# A minibinder for a Sphingobacterium pyridoxamine 5'-phosphate oxidase family protein

Target sequence: MDNKYMNKSKVNKLRMMIEDLDIGILCTFSESERFPHSITVRRQELDDDGNLWHLISSESKSFNDLLSNENITLIYTRPRDLQFIRIVGTGELDDNKLRIKKYRNHIDSKLFEKGEGDPKIRVLKLAVRDIQYWKSESRGLIAFLKVLGKAISGRGLDSMN

Starting binder: SEEKLEKAVKRFIELAKKVAKKDPEKARDFIALLIQEMIDSGDGSFDTIESIVESVIGRMEKYLN

Here is the predicted structure of the unmutated complex.
Amino acid sequence: MDNKYMNKSKVNKLRMMIEDLDIGILCTFSESERFPHSITVRRQELDDDGNLWHLISSESKSFNDLLSNENITLIYTRPRDLQFIRIVGTGELDDNKLRIKKYRNHIDSKLFEKGEGDPKIRVLKLAVRDIQYWKSESRGLIAFLKVLGKAISGRGLDSMN
Amino acid sequence: SEEKLEKAVKRFIELAKKVAKKDPEKARDFIALLIQEMIDSGDGSFDTIESIVESVIGRMEKYLN
């Protein structure tokens, strides 16, 4: 899939901006709702064509959403910069075994107990269509942004103490 | 004001923990909603963020009954 939005300059800029951020919250949408369903994801790759690659479980609500609605929002946070990064795009799902093997060293063992052989693993190709940045100029929001960042990273709310 | 936002954030965290005890995925959904509304607002001021936090608080309260 050619990604007309993601030229070489934009891919390089995105790569630099998210270089130290590989955990995000991935939002999907059911046909009947505009309210997001979300999972925490680890980015496996940003390729030269501007696609973001992830692994997701075939048992997740987000997987089911994507079967009928390809629209995706992915959110990273940079609390030190008082910033969120929102990536909007479309998702394509498969179970390509060679790509799963490529990512084997970064498979989440809590979701995929059998490792690269886990039958629940699916590959998600996110074709980036838009990138938006939000930031605040107020340092008083740092604690709040850290709370949101922990939620994005999958650490759970009870670890915020 | 910053004080009002701090109070709203503390309330938000309290409610999000209660939602997470019932359904962790739903708590994540409310947090994602909050972040997306902040991004859509285009405004990082204390008053705007506090208003958005209060709106999501209302949704969590309705969910918890």

The structures and binding effects described here come from computer models, and none is an experimental observation.

## Binder helix 2 and its neighbours

What happens when the starting binder takes F30Y and S51R? The pair is predicted to improve binding greatly, and becomes the reference, the design that later trials build on and are compared with. Binder Tyr30 lies against target Phe35, as Phe30 did, and position 51 makes no lasting contact with either side chain. Elsewhere, binder Gln36 gains hydrogen bonds to target Thr73 and Arg86. These may explain the gain, though neither swap can be credited alone.

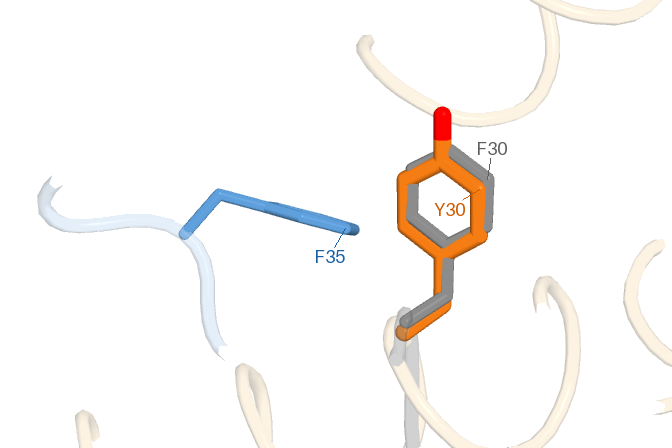
F30Y beside target Phe35, with the old side chain gray, the new one orange and target residues blue. The close-ups each come from a single predicted structure, whose polar contacts are dashed; some don't hold up in repeat predictions, and the text doesn't count them.

How do A16L and M38I fare? They are predicted to be harmful. Binder position 16, in helix 1, only grazes target Leu157 before and after. In helix 2, Ile38 keeps methionine's contacts with target Phe84 and Trp134 but loses the backbone hydrogen bond to Trp134, and binder Gln36 lets go of target Arg86. The cost may lie in those bonds.

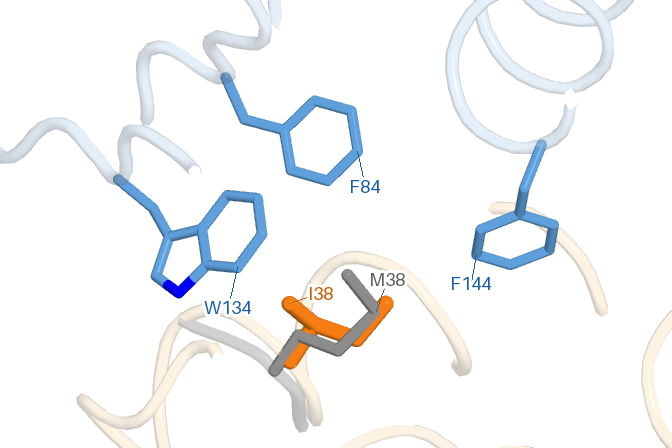
M38I with target Phe84, Trp134 and Phe144.

What about D29Q with I31L, both in helix 2? Predicted binding is severely impaired, and the model cannot place the binder reliably. In the reference, binder Asp29 touches target Phe35 and hydrogen-bonds to the side chain and backbone of target Ser38, while binder Ile31 skims target Leu148, Ala151 and Leu157. The longer, neutral glutamine may be unable to reproduce those bonds.

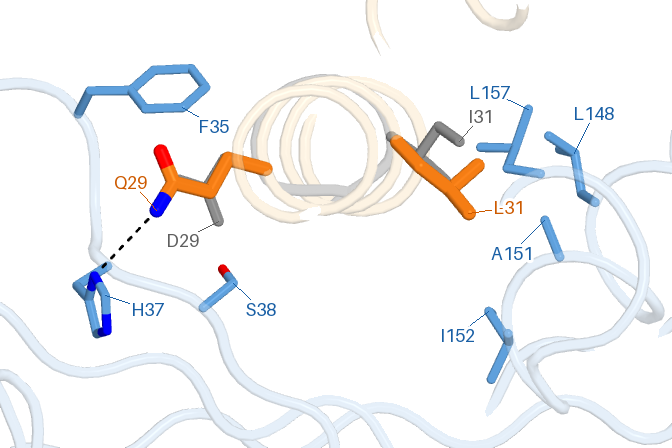
D29Q and I31L near target Phe35, Ser38, Leu148 and Leu157.

Where do L5Y and S41E lead? To a large predicted loss, with no trustworthy complex. Binder Leu5, in helix 1, had rested on target Leu141, and binder Ser41 had brushed target Trp134. A bulkier ring or a new charge could be unwelcome beside these hydrophobic residues.

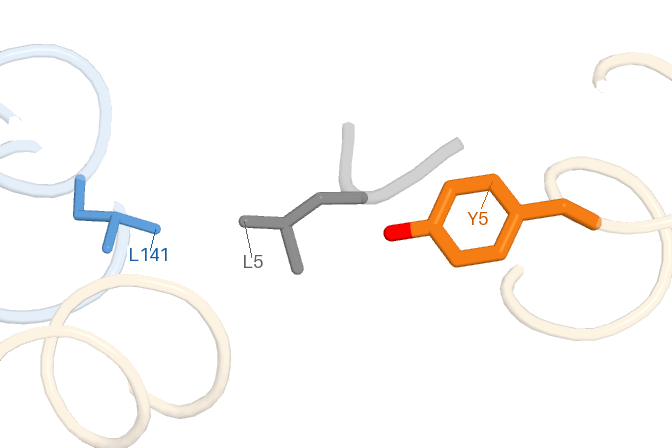
L5Y by target Leu141, with the variant overlaid on the earlier design's pose.

And D29Y with I39M? This trial is predicted to impair binding. Binder Tyr29 meets target Phe35 and Pro36 but gives up the bonds to target Ser38, and binder Tyr30 and Leu33 lose their contacts on that loop. Binder Met39 keeps target Phe84, Arg86 and Trp134 and adds Gln132. The new packing, here and elsewhere, apparently does not repay the losses.

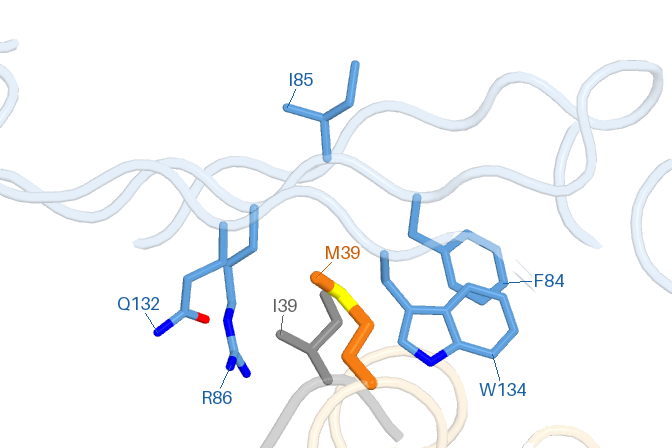
I39M among target Phe84, Arg86, Gln132 and Trp134.

## Helix 1 and the face toward the target's strands

What does K21E do by itself? It is predicted to be helpful, and is carried into the reference. Neither lysine nor glutamate at this helix 1 position holds on to the target, although binder Ile39 gains a contact with target Ile75. The charge reversal may act indirectly; the contacts do not show how.

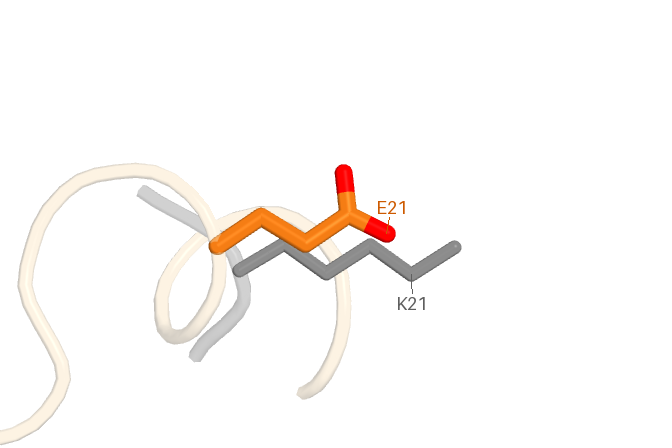
K21E, with no target residue close enough to draw.

What follows from L34V, I35V and G44Q? Together they are predicted to be harmful. Binder Val34 keeps target Phe144 but loses Leu148, and binder Val35 trades target Ile152 for Phe144. In the binder's loop, Gln44 leans on target Trp134 and lacks glycine's backbone hydrogen bond to target Ser136. Shorter side chains may underfill the hydrophobic patch, and the loop may need glycine's flexibility.

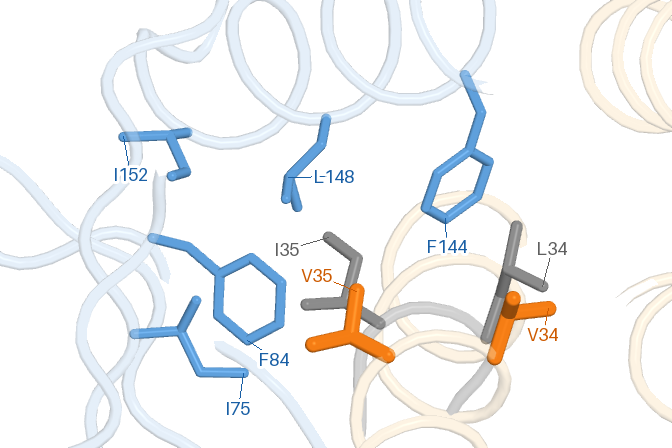
I35V and L34V facing target Ile75, Phe84, Phe144, Leu148 and Ile152.

How does the binder respond to Y30H, Q36K and S45D? The predicted harm is large, and its placement becomes uncertain. Binder Tyr30 had lain against target Phe35, Gln36 had bonded to target Thr73 and Arg86, and binder Ser45 had no regular partner. Lysine cannot accept a hydrogen bond and would bring positive charge near that arginine, which is one plausible cause.

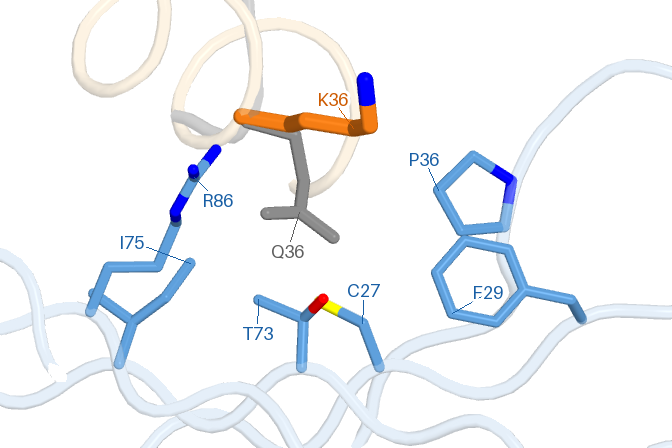
Q36K near target Thr73, Ile75 and Arg86.

What comes of pairing Q36N with M38I? Binding is predicted to be greatly impaired. The binder settles in a different position: its Asn36 bonds to target Ser38 instead of Thr73 and Arg86, and its Ile38 leaves target Phe84 and Trp134 for Leu145 and Leu148. Binder Asp29 also loses a bond to target Ser38, so helix 2 seems to have slipped from its anchors.

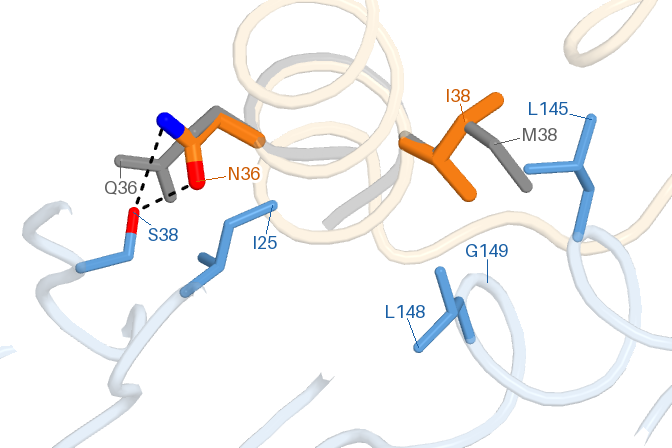
Q36N and M38I with target Ser38, Leu145 and Leu148, the old binder overlaid on the new pose.

What if A16L is combined with Y30F? This is predicted to be very harmful, and no dependable arrangement emerges. Binder Ala16 had been just within reach of target Leu157, and Tyr30 had contacted target Phe35. Leucine could crowd its site, or the tyrosine hydroxyl could matter, but the trial cannot separate the two.

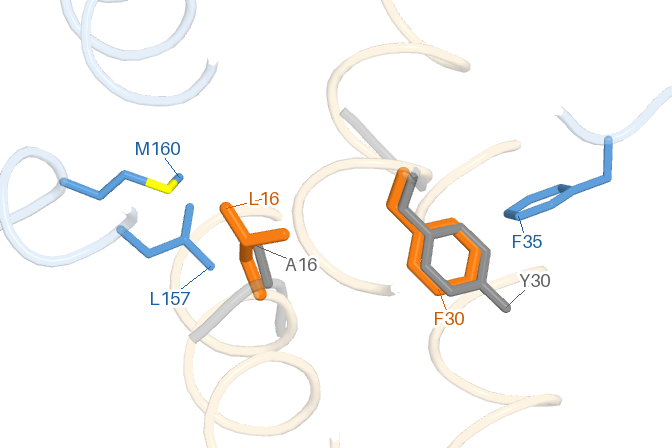
A16L and Y30F near target Phe35, Leu157 and Met160, with the variant overlaid on the earlier design's pose.

What is the result of P24K, Q36N and M38I together? They are predicted to improve binding, and all three enter the reference. Binder Pro24, at the start of helix 2, had no persistent contact, whereas Lys24 forms a salt bridge with target Asp158. Binder Asn36 gives up target Thr73 and Ile75 but bonds to Arg86 through side chain and backbone. Binder Ile38 keeps target Phe84 and Trp134, backbone bond included.

Because the other two swaps fared badly on the same reference, P24K makes the difference in this combination. Its salt bridge may hold the helix where the other two can fit.

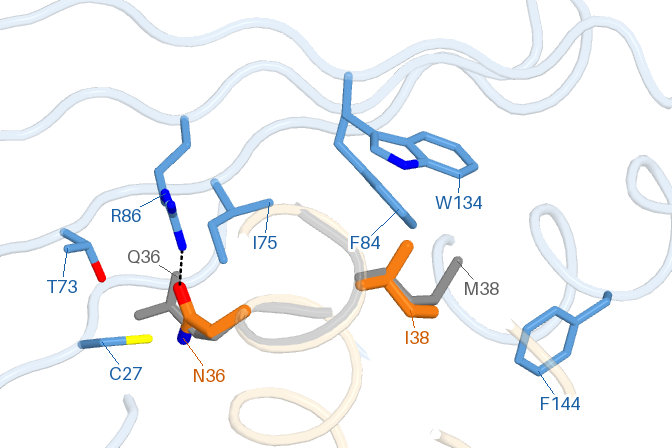
Q36N and M38I with target Thr73, Phe84, Arg86 and Trp134.

## Along helix 2 and around the rim

What do R28K and I38K bring? A steep predicted loss, with the binder's position left unresolved. Binder Arg28 had lain along target Ile25 and Ser38, and Ile38 against target Phe84 and Trp134. Burying a lysine's charge beside those rings is a likely penalty, though the loss of arginine may contribute.

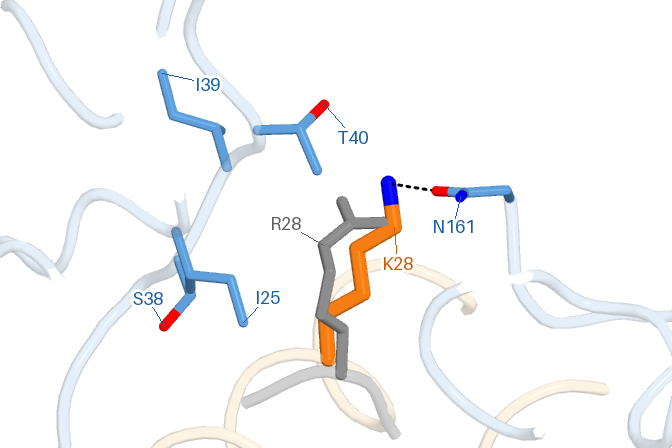
R28K near target Ile25, Ser38 and Ile39.

How do I31W and L33N turn out? They are predicted to impair binding sharply. Binder Trp31 keeps target Leu157 and exchanges Ala151 for Leu148 and Ile152, while the polar Asn33 keeps target Phe35 but loses Pro36. Binder Ile13 and Lys17 both release target Met160, suggesting that the large ring may push helix 1 away from the target's tail.

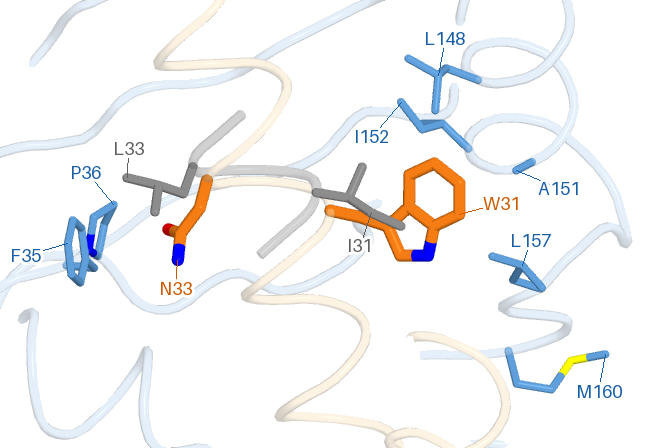
I31W and L33N with target Phe35, Pro36, Leu148, Ile152 and Leu157.

What is the effect of A20V with D29W? The pair is predicted to be strongly harmful. Binder Val20 sits more firmly against target Leu157 than alanine did. Binder Trp29 touches target Cys27, Phe35 and Pro36, but all of aspartate's bonds to target Ser38 vanish. Binder Glu25 picks up a bond to that serine's backbone, while Leu33 loses the neighbouring target loop. As with tyrosine, a ring seems a poor substitute for Asp29.

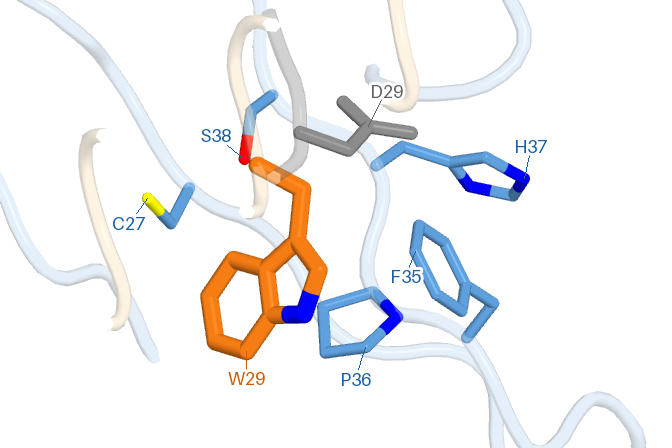
D29W among target Cys27, Phe35, Pro36, His37 and Ser38.

Where do E2A, R28K and Y30R leave the design? Predicted binding is badly impaired, and the modelled complex is too uncertain to read. Binder Glu2 had only grazed target Gly140, whereas Arg28 had met target Ile25 and Ser38, and Tyr30 target Phe35. Disturbing those two firmer contacts is the likelier cause.

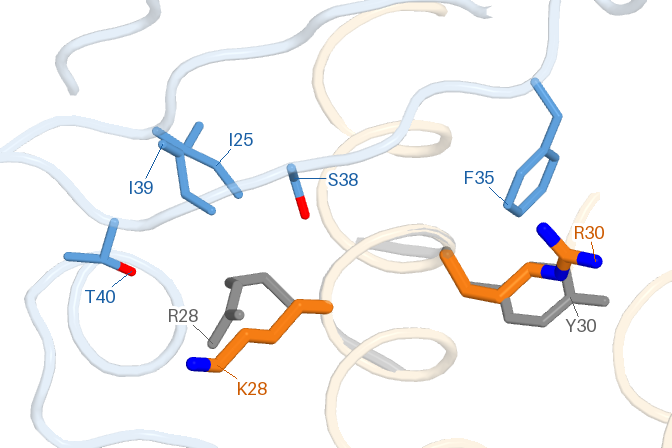
R28K and Y30R near target Ile25, Phe35 and Ser38, with the variant overlaid on the earlier design's pose.

What about A16E, L34F and I38L? Heavy harm is predicted. The binder moves, and its Glu16, where alanine had skimmed target Leu157, forms a salt bridge with target Arg80. Binder Phe34 leaves target Phe144 for Leu145, which binder Leu38 scarcely reaches after losing target Phe84 and Trp134. A new salt bridge seems worth little when the hydrophobic centre is displaced.

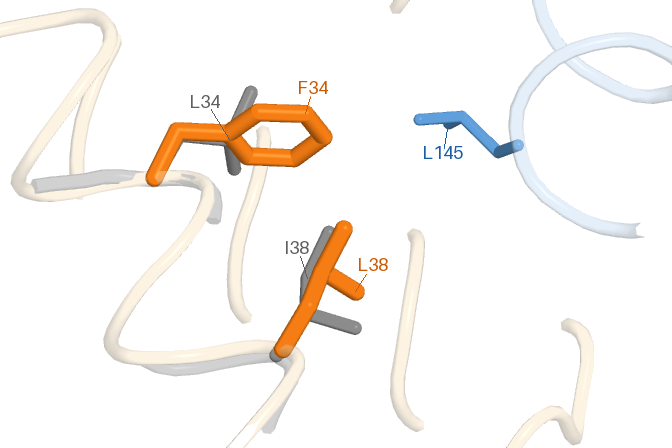
I38L and L34F by target Leu145, the old binder overlaid on the new pose.

What changes with K17I, D29E and F46L? The three are predicted to be highly harmful. Binder Ile17 loses lysine's hydrogen bonds to target Met160 and Asn161. Binder Glu29 bonds to target His37 instead of Ser38, and Leu46, in helix 3, keeps target Ser138 and Leu141 but loses Gly140. Glutamate preserves the charge, so length may matter at position 29, although the lysine's lost bonds could weigh as much.

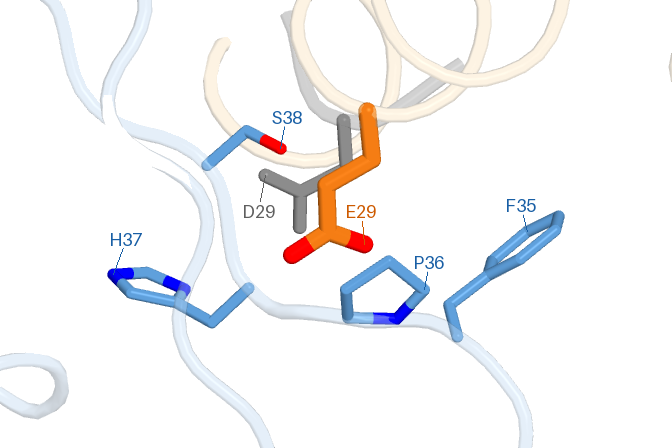
D29E with target Phe35, Pro36, His37 and Ser38.

How does the reference take E25A and R59W? They are predicted to impair binding substantially. Binder Ala25 loses glutamate's light touch on target Ser38 and Lys61. In helix 3, Trp59 presses on target Phe35, which arginine only brushed, while binder Lys26 and Asp29 lose that same ring. The tryptophan may be displacing existing contacts.

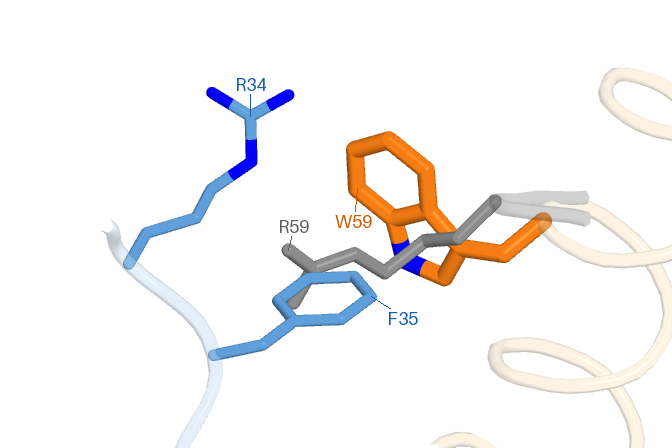
R59W beside target Arg34 and Phe35.

## The whole interface

The best design overall carries K21E, P24K, F30Y, Q36N, M38I and S51R. It is predicted to bind far better than the start, through a confidently modelled interface.

Final binder: SEEKLEKAVKRFIELAKKVAEKDKEKARDYIALLINEIIDSGDGSFDTIERIVESVIGRMEKYLN

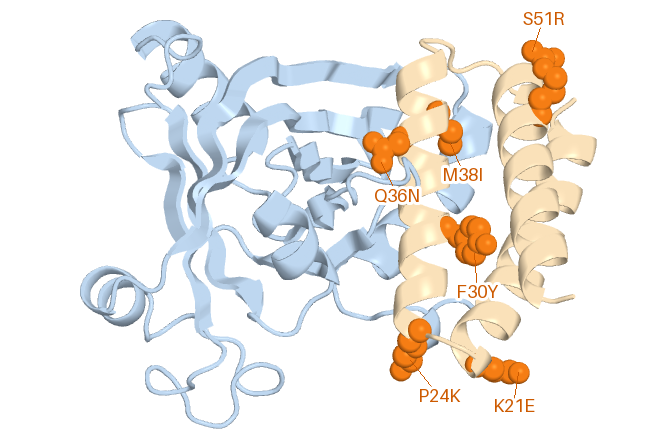
The final complex, with the target pale blue, the binder pale orange and side chains that differ from the start as orange spheres.

What does this target want? Most swaps came in groups, so single-position preferences are inferences. The predictions favor a hydrophobic centre on helix 2: binder Leu34, Ile35, Ile38 and Ile39 against target Ile75, Phe84, Trp134, Phe144 and Leu148, supported by Phe46 and Ile49 from helix 3. Binder Tyr30 and Leu33 cover target Phe35, and binder Arg28 lies along target Ile25.

Around that centre, they favor well-placed polar groups: binder Asp29 for target Ser38, an amide at 36 and Asp40 for target Arg86, Gly44's backbone for target Ser136, and Lys17 for the target's tail. Binder Asn36 and Ile38 are favored together only alongside Lys24, which pairs with target Asp158. Binder Glu21 helps without a direct contact.

The predictions argue against replacing Asp29, putting lysine at binder position 36 or 38, shrinking positions 34 and 35, and adding large rings at 31 or 59 at the expense of contacts already in place.